# Mutations in a minibinder against a Hippea ABC transporter related protein

The target was an ABC transporter related protein from Hippea, possibly a single domain of it: MILKLEHLVIGFNQKVLLNKIDATFNVGFNLIVGESGSGKTTLLRTINLLIKPLGGRMFFEDLDILSMNEVAWRSRCIMLPQGNYFFSQTPMESIEMVFSFKAHKNKKIDKEKLLCIAKKFNLKERVLQESSANLSGGERQRIALIRNILLDPEVALFDEPTSALDINTAETVFSYLKGFCKSKVCLIVSHETIAEKFADKIFTIKDKALWLNR

The starting design was a 91-residue minibinder: DAEEKWMDVKIAIDWLKNYDDDELEKFAEKLKDELEAIYESKDREEKIERLEEVIEALRKYISKKGAENPLLFMILALMMRLLDYYKRDDD

Co-folded model of the target and the binder:
């Protein structure tokens, strides 16, 4: 499985952030680094079709992503956005809602796997039934991580997946993601230096370009 | 800030398209198209006026459907936060 960018131009409000970038993302943990405001989040949102590119093309295998139905693509390419939020429903209900979506109706929530991951992420089981309004940012982040992991996508996009977590929990999350990414194309945006230990490839955004460093 | 508030609304509307409900999907596409046009407008007063119109249309849609889909109420709340941002920040 290969995600390919071809002369991709990304930006926001007509401001170009990445200009005519070419990249190939293979199966595994692809870490993306760069300065704040350099275009990391915008790149993930563009790949997820939340934002239209200003130019160029994107391919998953031989499929032109820009020619696909957006909902169909997002069922195969799942993004963990920065700054997750929930209204007054419980975390378990939020997971159930996503699994009720048309594209995911053939999937079942693996409750044993859910609880296993929650324990690994230092998330107490009782939190899944509490009001979402009372959750900390770190709890929201771990719940959103678990939800996306359980959906088992082909392409997984993680935008600062450990930003609200302590360093020990963050390392545990990256270690888990390393195993998760073995069969998927994963793009991870993170400022945490420990993420580099788990990366199969590291890409740097600099000077409106995307560079493969290793 | 404003960009994150816009993205929150876009994400929530995208979730509406995932329900197996053709009427809801059509409504979500209309919301998406209108919000994209408002987002791209450079006129703050135009943004405010059009946001108010979209919020009113959303209220009417919710009233017709009853309160059956909690995501519609979440979208309404997010749009109202966005409108409040534009009304306060430049006053």
């Amino acid at each position: 499985m290969i995600l390919k960018l071809e002369h991709l131009v990304i930006g926001f409000n007509q401001k170009v952030l990445l200009n005519k970038i070419d990249a190939t993302f293979n199966v595994g943990f692809n870490l993306i680094v760069g300065e704040s405001g350099s275009g990391k989040t915008t790149l993930l949102r563009t790949i997820n079709l939340l934002i239209k590119p200003l130019g160029g093309r994107m391919f998953f295998e031989d499929l032109d992503i820009l020619s696909m139905n957006e909902v169909a693509w997002r069922s195969r390419c799942i993004m963990l956005p920065q700054g997750n939020y929930f209204f007054s429903q419980t975390p378990m209900e939020s997971i159930e809602m996503v699994f009720s979506f048309k594209a995911h109706k053939n999937k079942k929530i693996d409750k044993e796997k859910l609880l296993c991951i929650a324990k690994k992420f230092n998330l107490k089981e009782r939190v899944l039934q509490e009001s979402s309004a009372n959750l900390s940012g770190g709890e929201r982040q771990r719940i959103a991580l678990i939800r996306n992991i359980l959906l088992d996508p082909e392409v997984a996009l993680f935008d600062e997946p450990t930003s609200a977590l302590d360093i020990n929990t963050a390392e545990t999350v990256f270690s888990y993601l390393k195993g998760f990414c073995k069969s998927k194309v994963c793009l991870i945006v993170s400022h945490e230096t420990i993420a580099e230990k788990f990366a199969d490839k590291i890409f740097t955004i600099k000077d409106k370009a995307l560079w493969l460093n290793r | 800030d404003a960009e994150e508030k816009w993205m929150d609304v876009k994400i929530a509307i995208d979730w509406l398209k995932n329900y197996d409900d053709d009427e809801l999907e059509k409504f979500a596409e209309k919301l998406k198209d209108e919000l994209e046009a408002i987002y791209e407008s450079k006129d703050r007063e135009e943004k405010i006026e059009r946001l108010e119109e979209v919020i009113e249309a959303l209220r009417k849609y919710i009233s017709k459907k009853g309160a059956e889909n909690p995501l519609l109420f979440m979208i309404l709340a997010l749009m109202m936060r966005l409108l409040d941002y534009y009304k306060r920040d430049d006053d």

The binder initially lay with its first helix along the site. The helix began near target F12, R45 and I51, passed L50 and Y85, and ended between a hydrophobic patch at M97 and F101 and the charged residues E70 and R74. Binder helices 2 and 4 touched the flanks. All structures and binding changes described here were computed, not measured. Each candidate was made from, and compared with, the current lead, the best design up to that point.

## E to K at position 3 and D to Y at position 8

This variant was predicted to bind more weakly than the starting design. Binder E3 had packed against target F12, and D8 against target Y85. The variant could not be placed reliably, leaving the responsible mutation unknown.

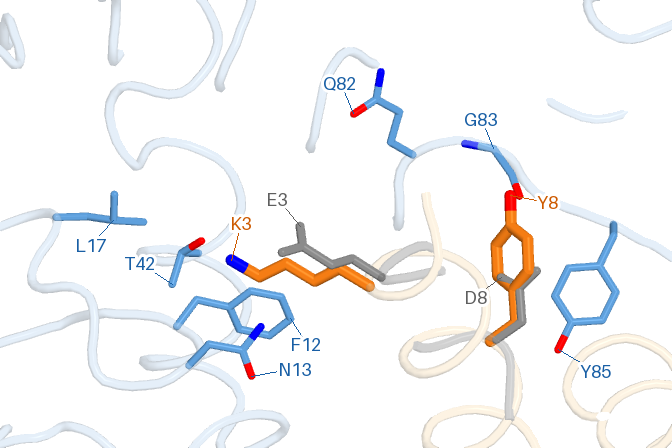
Mutations at positions 3 and 8, laid onto the earlier pose near target F12 and Y85, with old side chains gray, new ones orange and target residues blue. Throughout, dashed lines are the polar contacts of just the one model drawn; the text counts only contacts that most of the models share.

## E to Y at position 3

Under this mutation, the modelled interaction was strongly favoured, and the candidate became the current lead. Glutamate had packed against target F12, whereas tyrosine only grazed F12, R45 and I51, and binder M74 lost contact with target F87. An aromatic ring may suit this partly nonpolar patch, but such light contacts hardly explain the size of the gain.

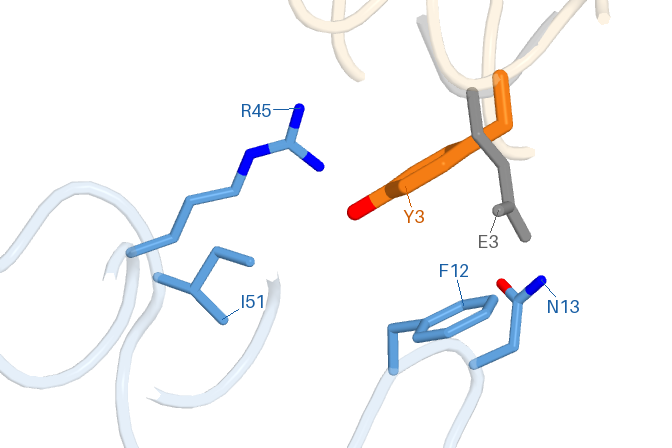
E to Y at position 3, beside target F12, R45 and I51.

## W to P at position 15 and L to A at position 78

Where these mutations were made, predicted affinity fell sharply and no dependable pose emerged. Binder W15 had rested on target M97, V98 and F101, while L78 merely brushed target N84. Proline removes a large hydrophobic surface and disrupts helices, making it the likelier cause, although the two were not separated.

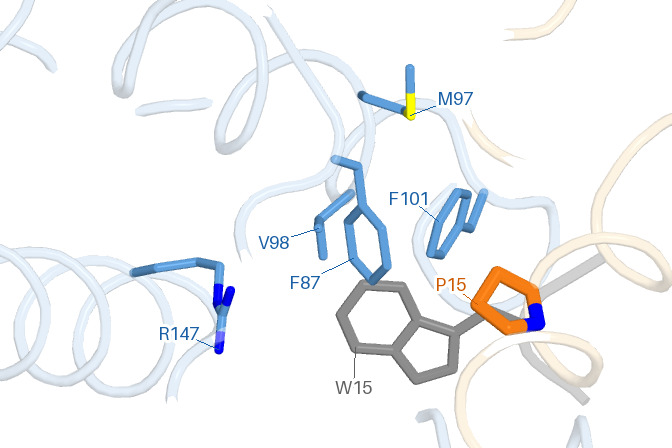
W to P at position 15, near target M97, V98 and F101.

## D to N at position 20 and L to M at position 78

These mutations weakened predicted binding. Binder D20 had packed against target K102, which asparagine scarcely reached, and M78 kept no consistent target contact. Losing an acid beside a lysine may have mattered. A new salt bridge from binder E25 to K102 and restored packing of binder M74 on target F87 did not compensate.

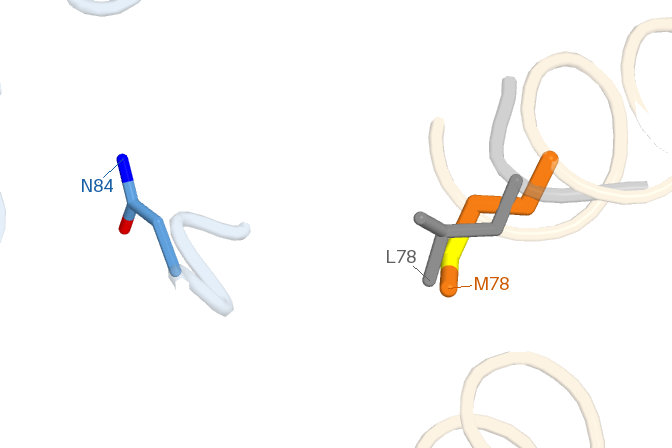
L to M at position 78, near target N84.

## N to M at position 18

When methionine was introduced, the modelled complex was about as tight as before, and the current lead was kept. Binder N18 had packed on target F101 and formed a backbone hydrogen bond with K102. M18 preserved both, reached target V71, R74 and S75, and added a backbone bond to A103. Broader contact alone brought no evident advantage.

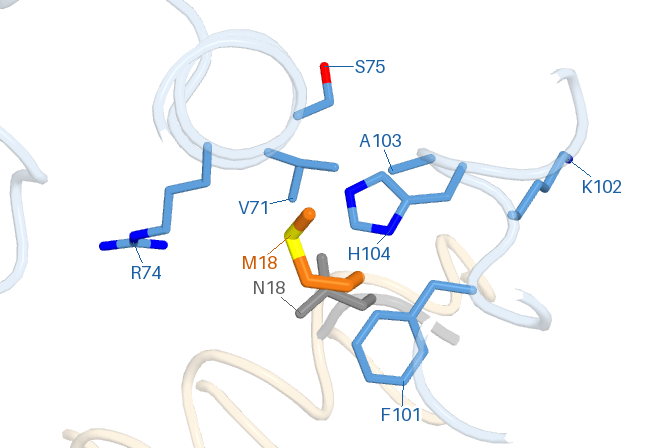
N to M at position 18, among target V71, R74, S75 and F101.

## K to R at position 10 and Y to F at position 39

This pair gave essentially no change in predicted affinity and was not retained. Arginine, like lysine, donated a hydrogen bond to the backbone of target L50. Phenylalanine still packed on target N13 but lacked the tyrosine's hydrogen bond, suggesting that this bond contributed little, unless the two effects cancelled.

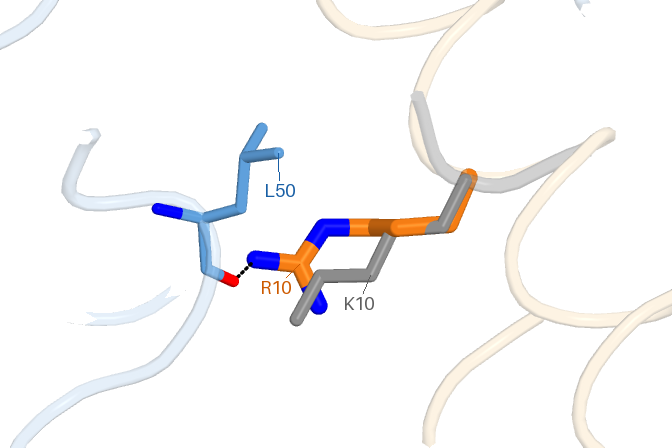
K to R at position 10, beside target L50.

## Y to L at position 3

The leucine variant was predicted to be a much weaker binder than the current lead, and its placement was uncertain. Although binder Y3 had only skimmed target F12, R45 and I51, hydrophobicity alone apparently could not replace it. The ring or its hydroxyl may have been needed.

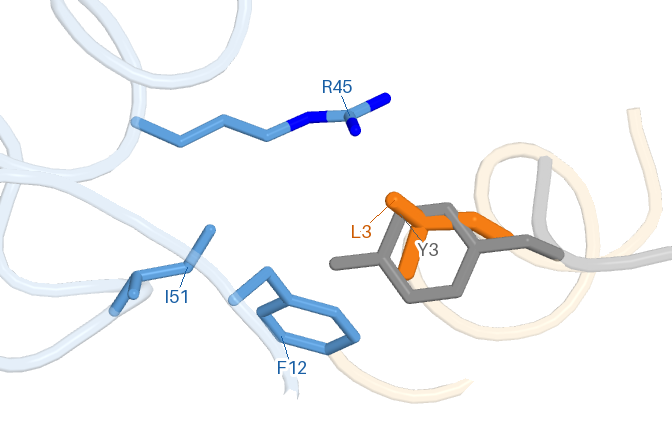
Y to L at position 3, near target F12, R45 and I51.

## L to I at position 78

With isoleucine, the modelled interaction was strongly disfavoured and no reliable pose was found. The faint contact between binder L78 and target N84 does not explain this. Branching close to the backbone might have disturbed the packing of helix 4 within the binder.

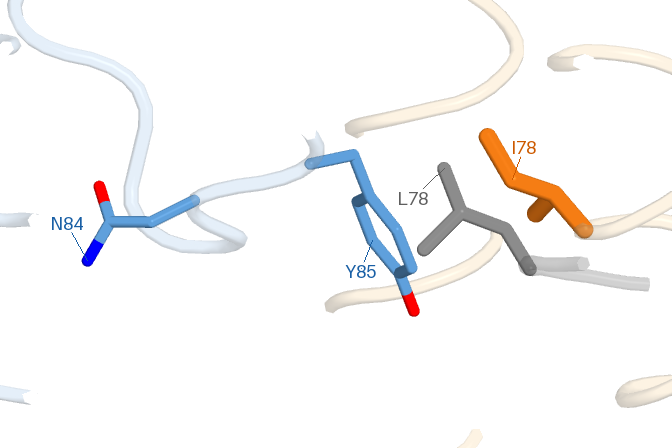
L to I at position 78, near target N84 and Y85.

## D to S at position 8 and K to R at position 32

Predicted affinity climbed, and both mutations entered the current lead. Binder D8 had packed against target N84, whereas serine hydrogen-bonded to it. Binder K32 had no lasting contact in the preceding lead, but arginine, with its broad charged tip, formed a salt bridge with target E70. Either polar pairing could have supplied the gain.

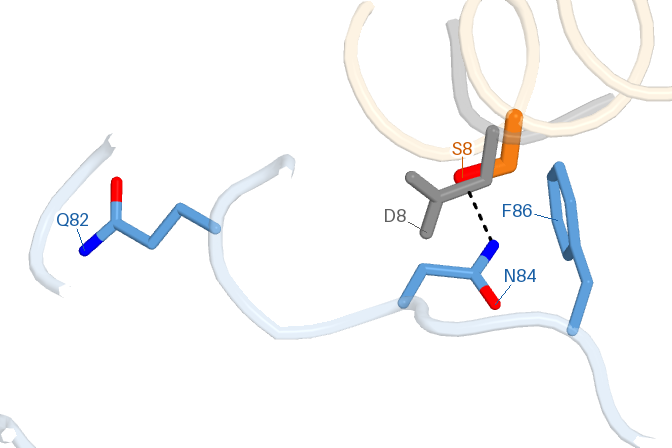
D to S at position 8, near target Q82, N84 and F86.

## M to G at position 7

Glycine greatly weakened predicted binding and left the pose unresolved. Binder M7 had packed against target I51. Removing the side chain presumably sacrificed this hydrophobic contact while making the first helix more flexible.

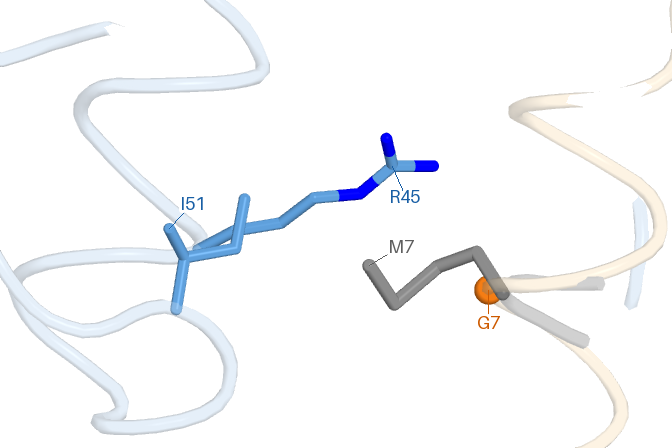
M to G at position 7, laid onto the earlier pose near target R45 and I51.

## N to M at position 18 and Y to V at position 19

When these were introduced together, the modelled complex was weaker. Binder M18 added contact with target V71, and V19, like tyrosine, touched target F101. Packing also shifted along the helix, with binder I11, A12 and W15 all leaving target F86. Since M18 had been neutral earlier, the smaller valine was the more probable cause.

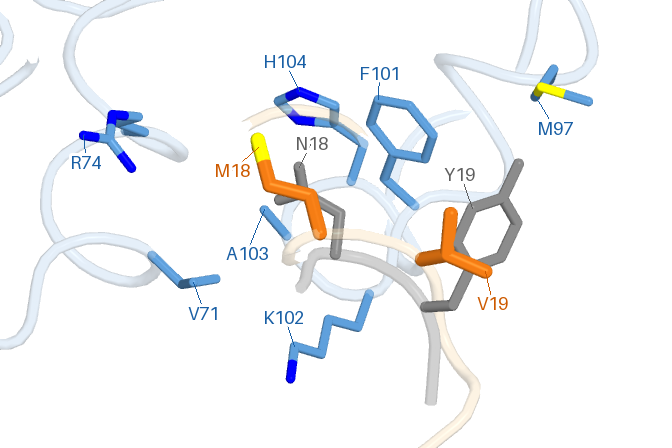
N to M at position 18 and Y to V at position 19, near target V71, F101 and K102.

## A to L at position 12 and P to Y at position 70

This combination produced a large loss of predicted affinity, with no trustworthy pose. Binder A12 had packed on target F86, and binder P70 had lightly touched target S88 and M97. Both replacements were bulkier, so crowding was plausible at either position.

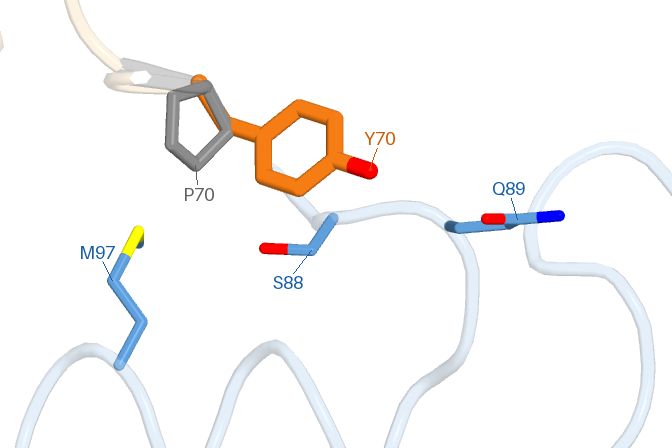
P to Y at position 70, near target S88, Q89 and M97.

## A to L at position 12 and K to Q at position 17

This variant was expected to bind more weakly than the current lead. Binder L12 still packed on target F86, hinting that tyrosine at position 70 had contributed to the previous collapse. Glutamine retained the lysine's contact with target V71 but lost its salt bridge to E70, and binder W15 left target V98.

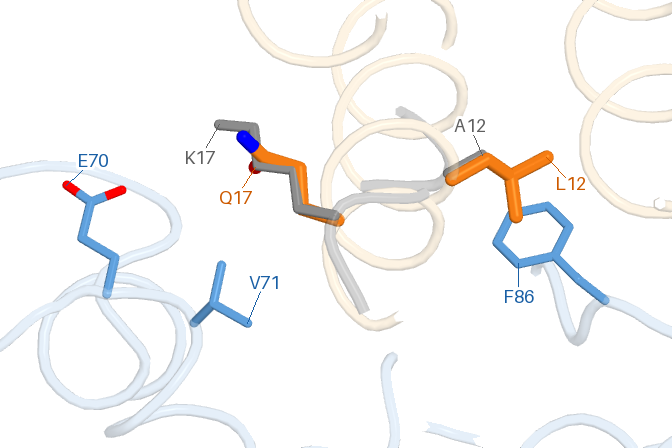
A to L at position 12 and K to Q at position 17, with target F86, E70 and V71.

## Y to K at position 19 and L to M at position 78

Under these mutations, the modelled interaction was heavily disfavoured and the binder's position became uncertain. In the current lead, binder Y19 packed on target F101 and L78 on target F86. A charged lysine would poorly replace an aromatic partner, but M78 had also appeared in an earlier losing pair.

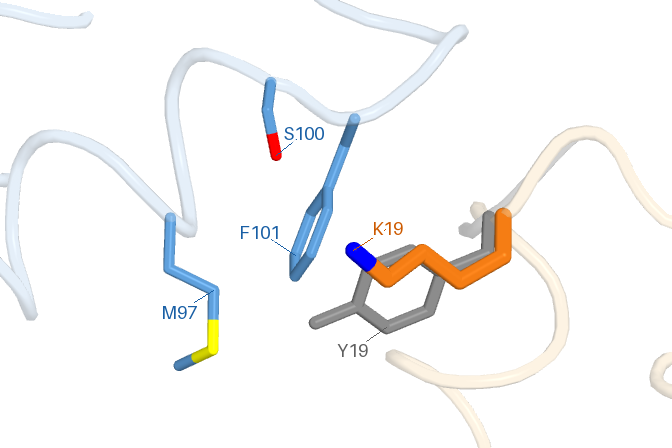
Y to K at position 19, near target M97, S100 and F101.

## K to Q at position 17

With glutamine alone, predicted affinity slipped. Binder Q17 kept contact with target V71 and gained a hydrogen bond to target R74, but the salt bridges from both position 17 and binder R32 to target E70 disappeared. Positive charge here seemed worth more than a neutral hydrogen bond, which could also explain the earlier loss alongside L12.

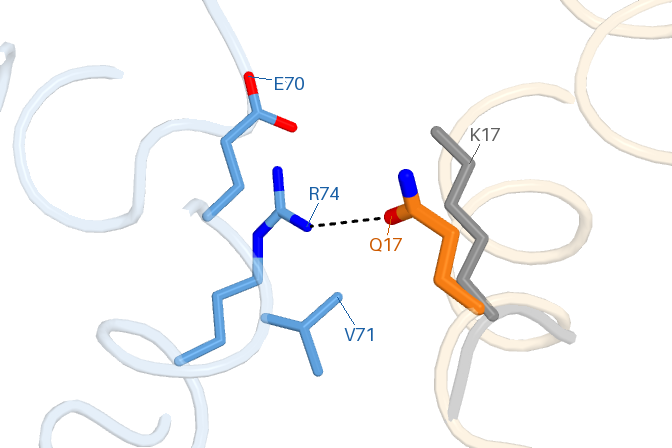
K to Q at position 17, beside target E70, V71 and R74.

## D to W at position 14 and K to Y at position 17

These mutations severely weakened predicted binding. Binder W14 packed on target L50 and R74, and Y17 on target V71, but the salt bridges from D14 to target R74 and from K17 to target E70 were gone. Binder I11 and A12 also left target F86. Aromatic bulk appeared a poor substitute for complementary charge.

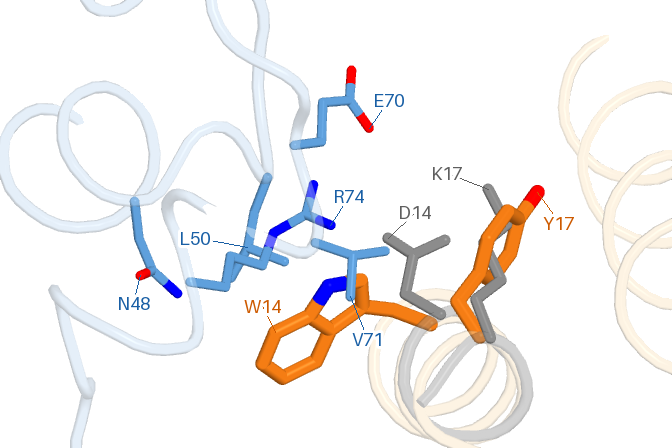
D to W at position 14 and K to Y at position 17, near target L50, E70, V71 and R74.

## N to M at position 18 and M to Q at position 74

When this pair was introduced, the modelled complex was tighter, and it became the current lead. Binder M18 again extended the asparagine's contacts to target V71, R74 and S75. Binder Q74 gave up methionine's packing on target F87 and M97, kept F86, and hydrogen-bonded to the F87 backbone. Elsewhere, binder Y3, W15 and L71 gained contact with target F12, R147 and F86, respectively. The earlier neutrality of M18 points to Q74 or to the combination, but Q74 was never tested alone.

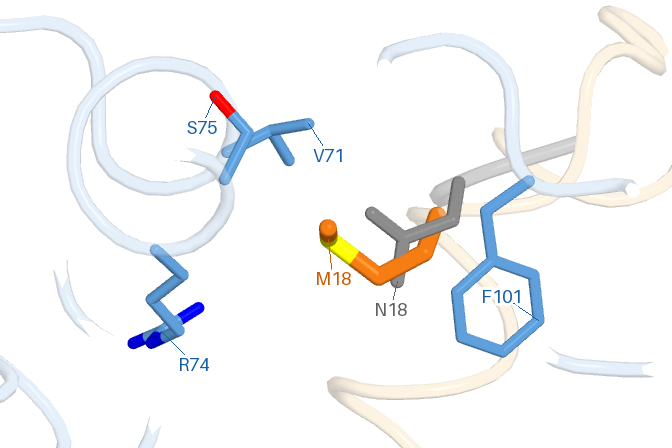
N to M at position 18, against target V71, R74, S75 and F101.

## L to F at position 78

Phenylalanine gave a loss of predicted affinity and was not kept. Both it and leucine packed on target F86, so the contacts offered no explanation. As with isoleucine, side-chain shape may have mattered more than hydrophobicity.

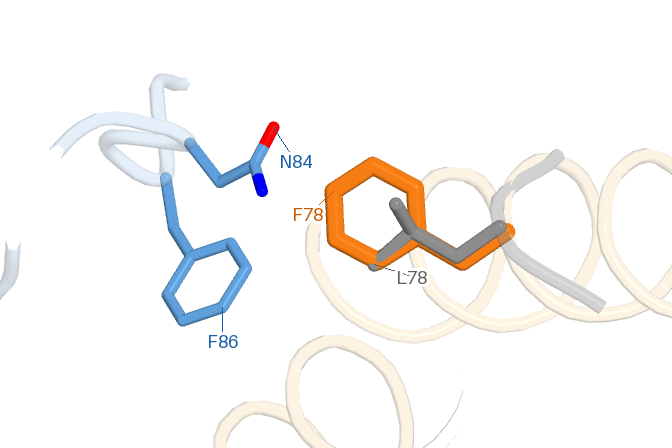
L to F at position 78, near target N84 and F86.

## What the predictions favoured

The best design carried Y3, S8, M18, R32 and Q74, had a confidently modelled interface, and was predicted to bind far better than the start: DAYEKWMSVKIAIDWLKMYDDDELEKFAEKLRDELEAIYESKDREEKIERLEEVIEALRKYISKKGAENPLLFQILALMMRLLDYYKRDDD

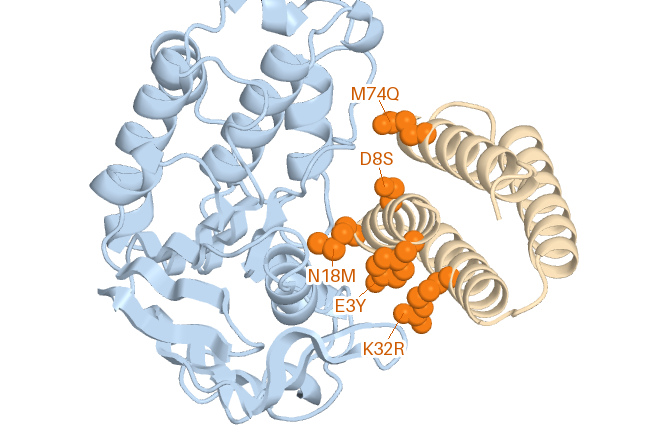
The final complex, with the target pale blue, the binder pale orange and mutated side chains as orange spheres.

The predictions favoured a largely hydrophobic helix face. Binder Y3 lay against target F12, M7 against I51, and W15 across M97, V98 and F101, with Y19 also on F101. Target F86 was surrounded by binder I11, A12, W15, L71, Q74 and L78. Position 18 accepted asparagine or methionine.

Around this core, the preferred designs matched charges, pairing binder K17 and R32 with target E70, binder D14 with target R74, and binder E4 with target R45. Binder S8 and Q74 supplied hydrogen bonds to target N84 and the F87 backbone, although each arrived with a second mutation.

The clearest changes to avoid were leucine at binder position 3, glycine at 7, loss of positive charge at 17, and isoleucine or phenylalanine at 78. Paired mutations also argued, less directly, against proline at 15, aromatics at 14 and 17, replacing Y19 and enlarging P70.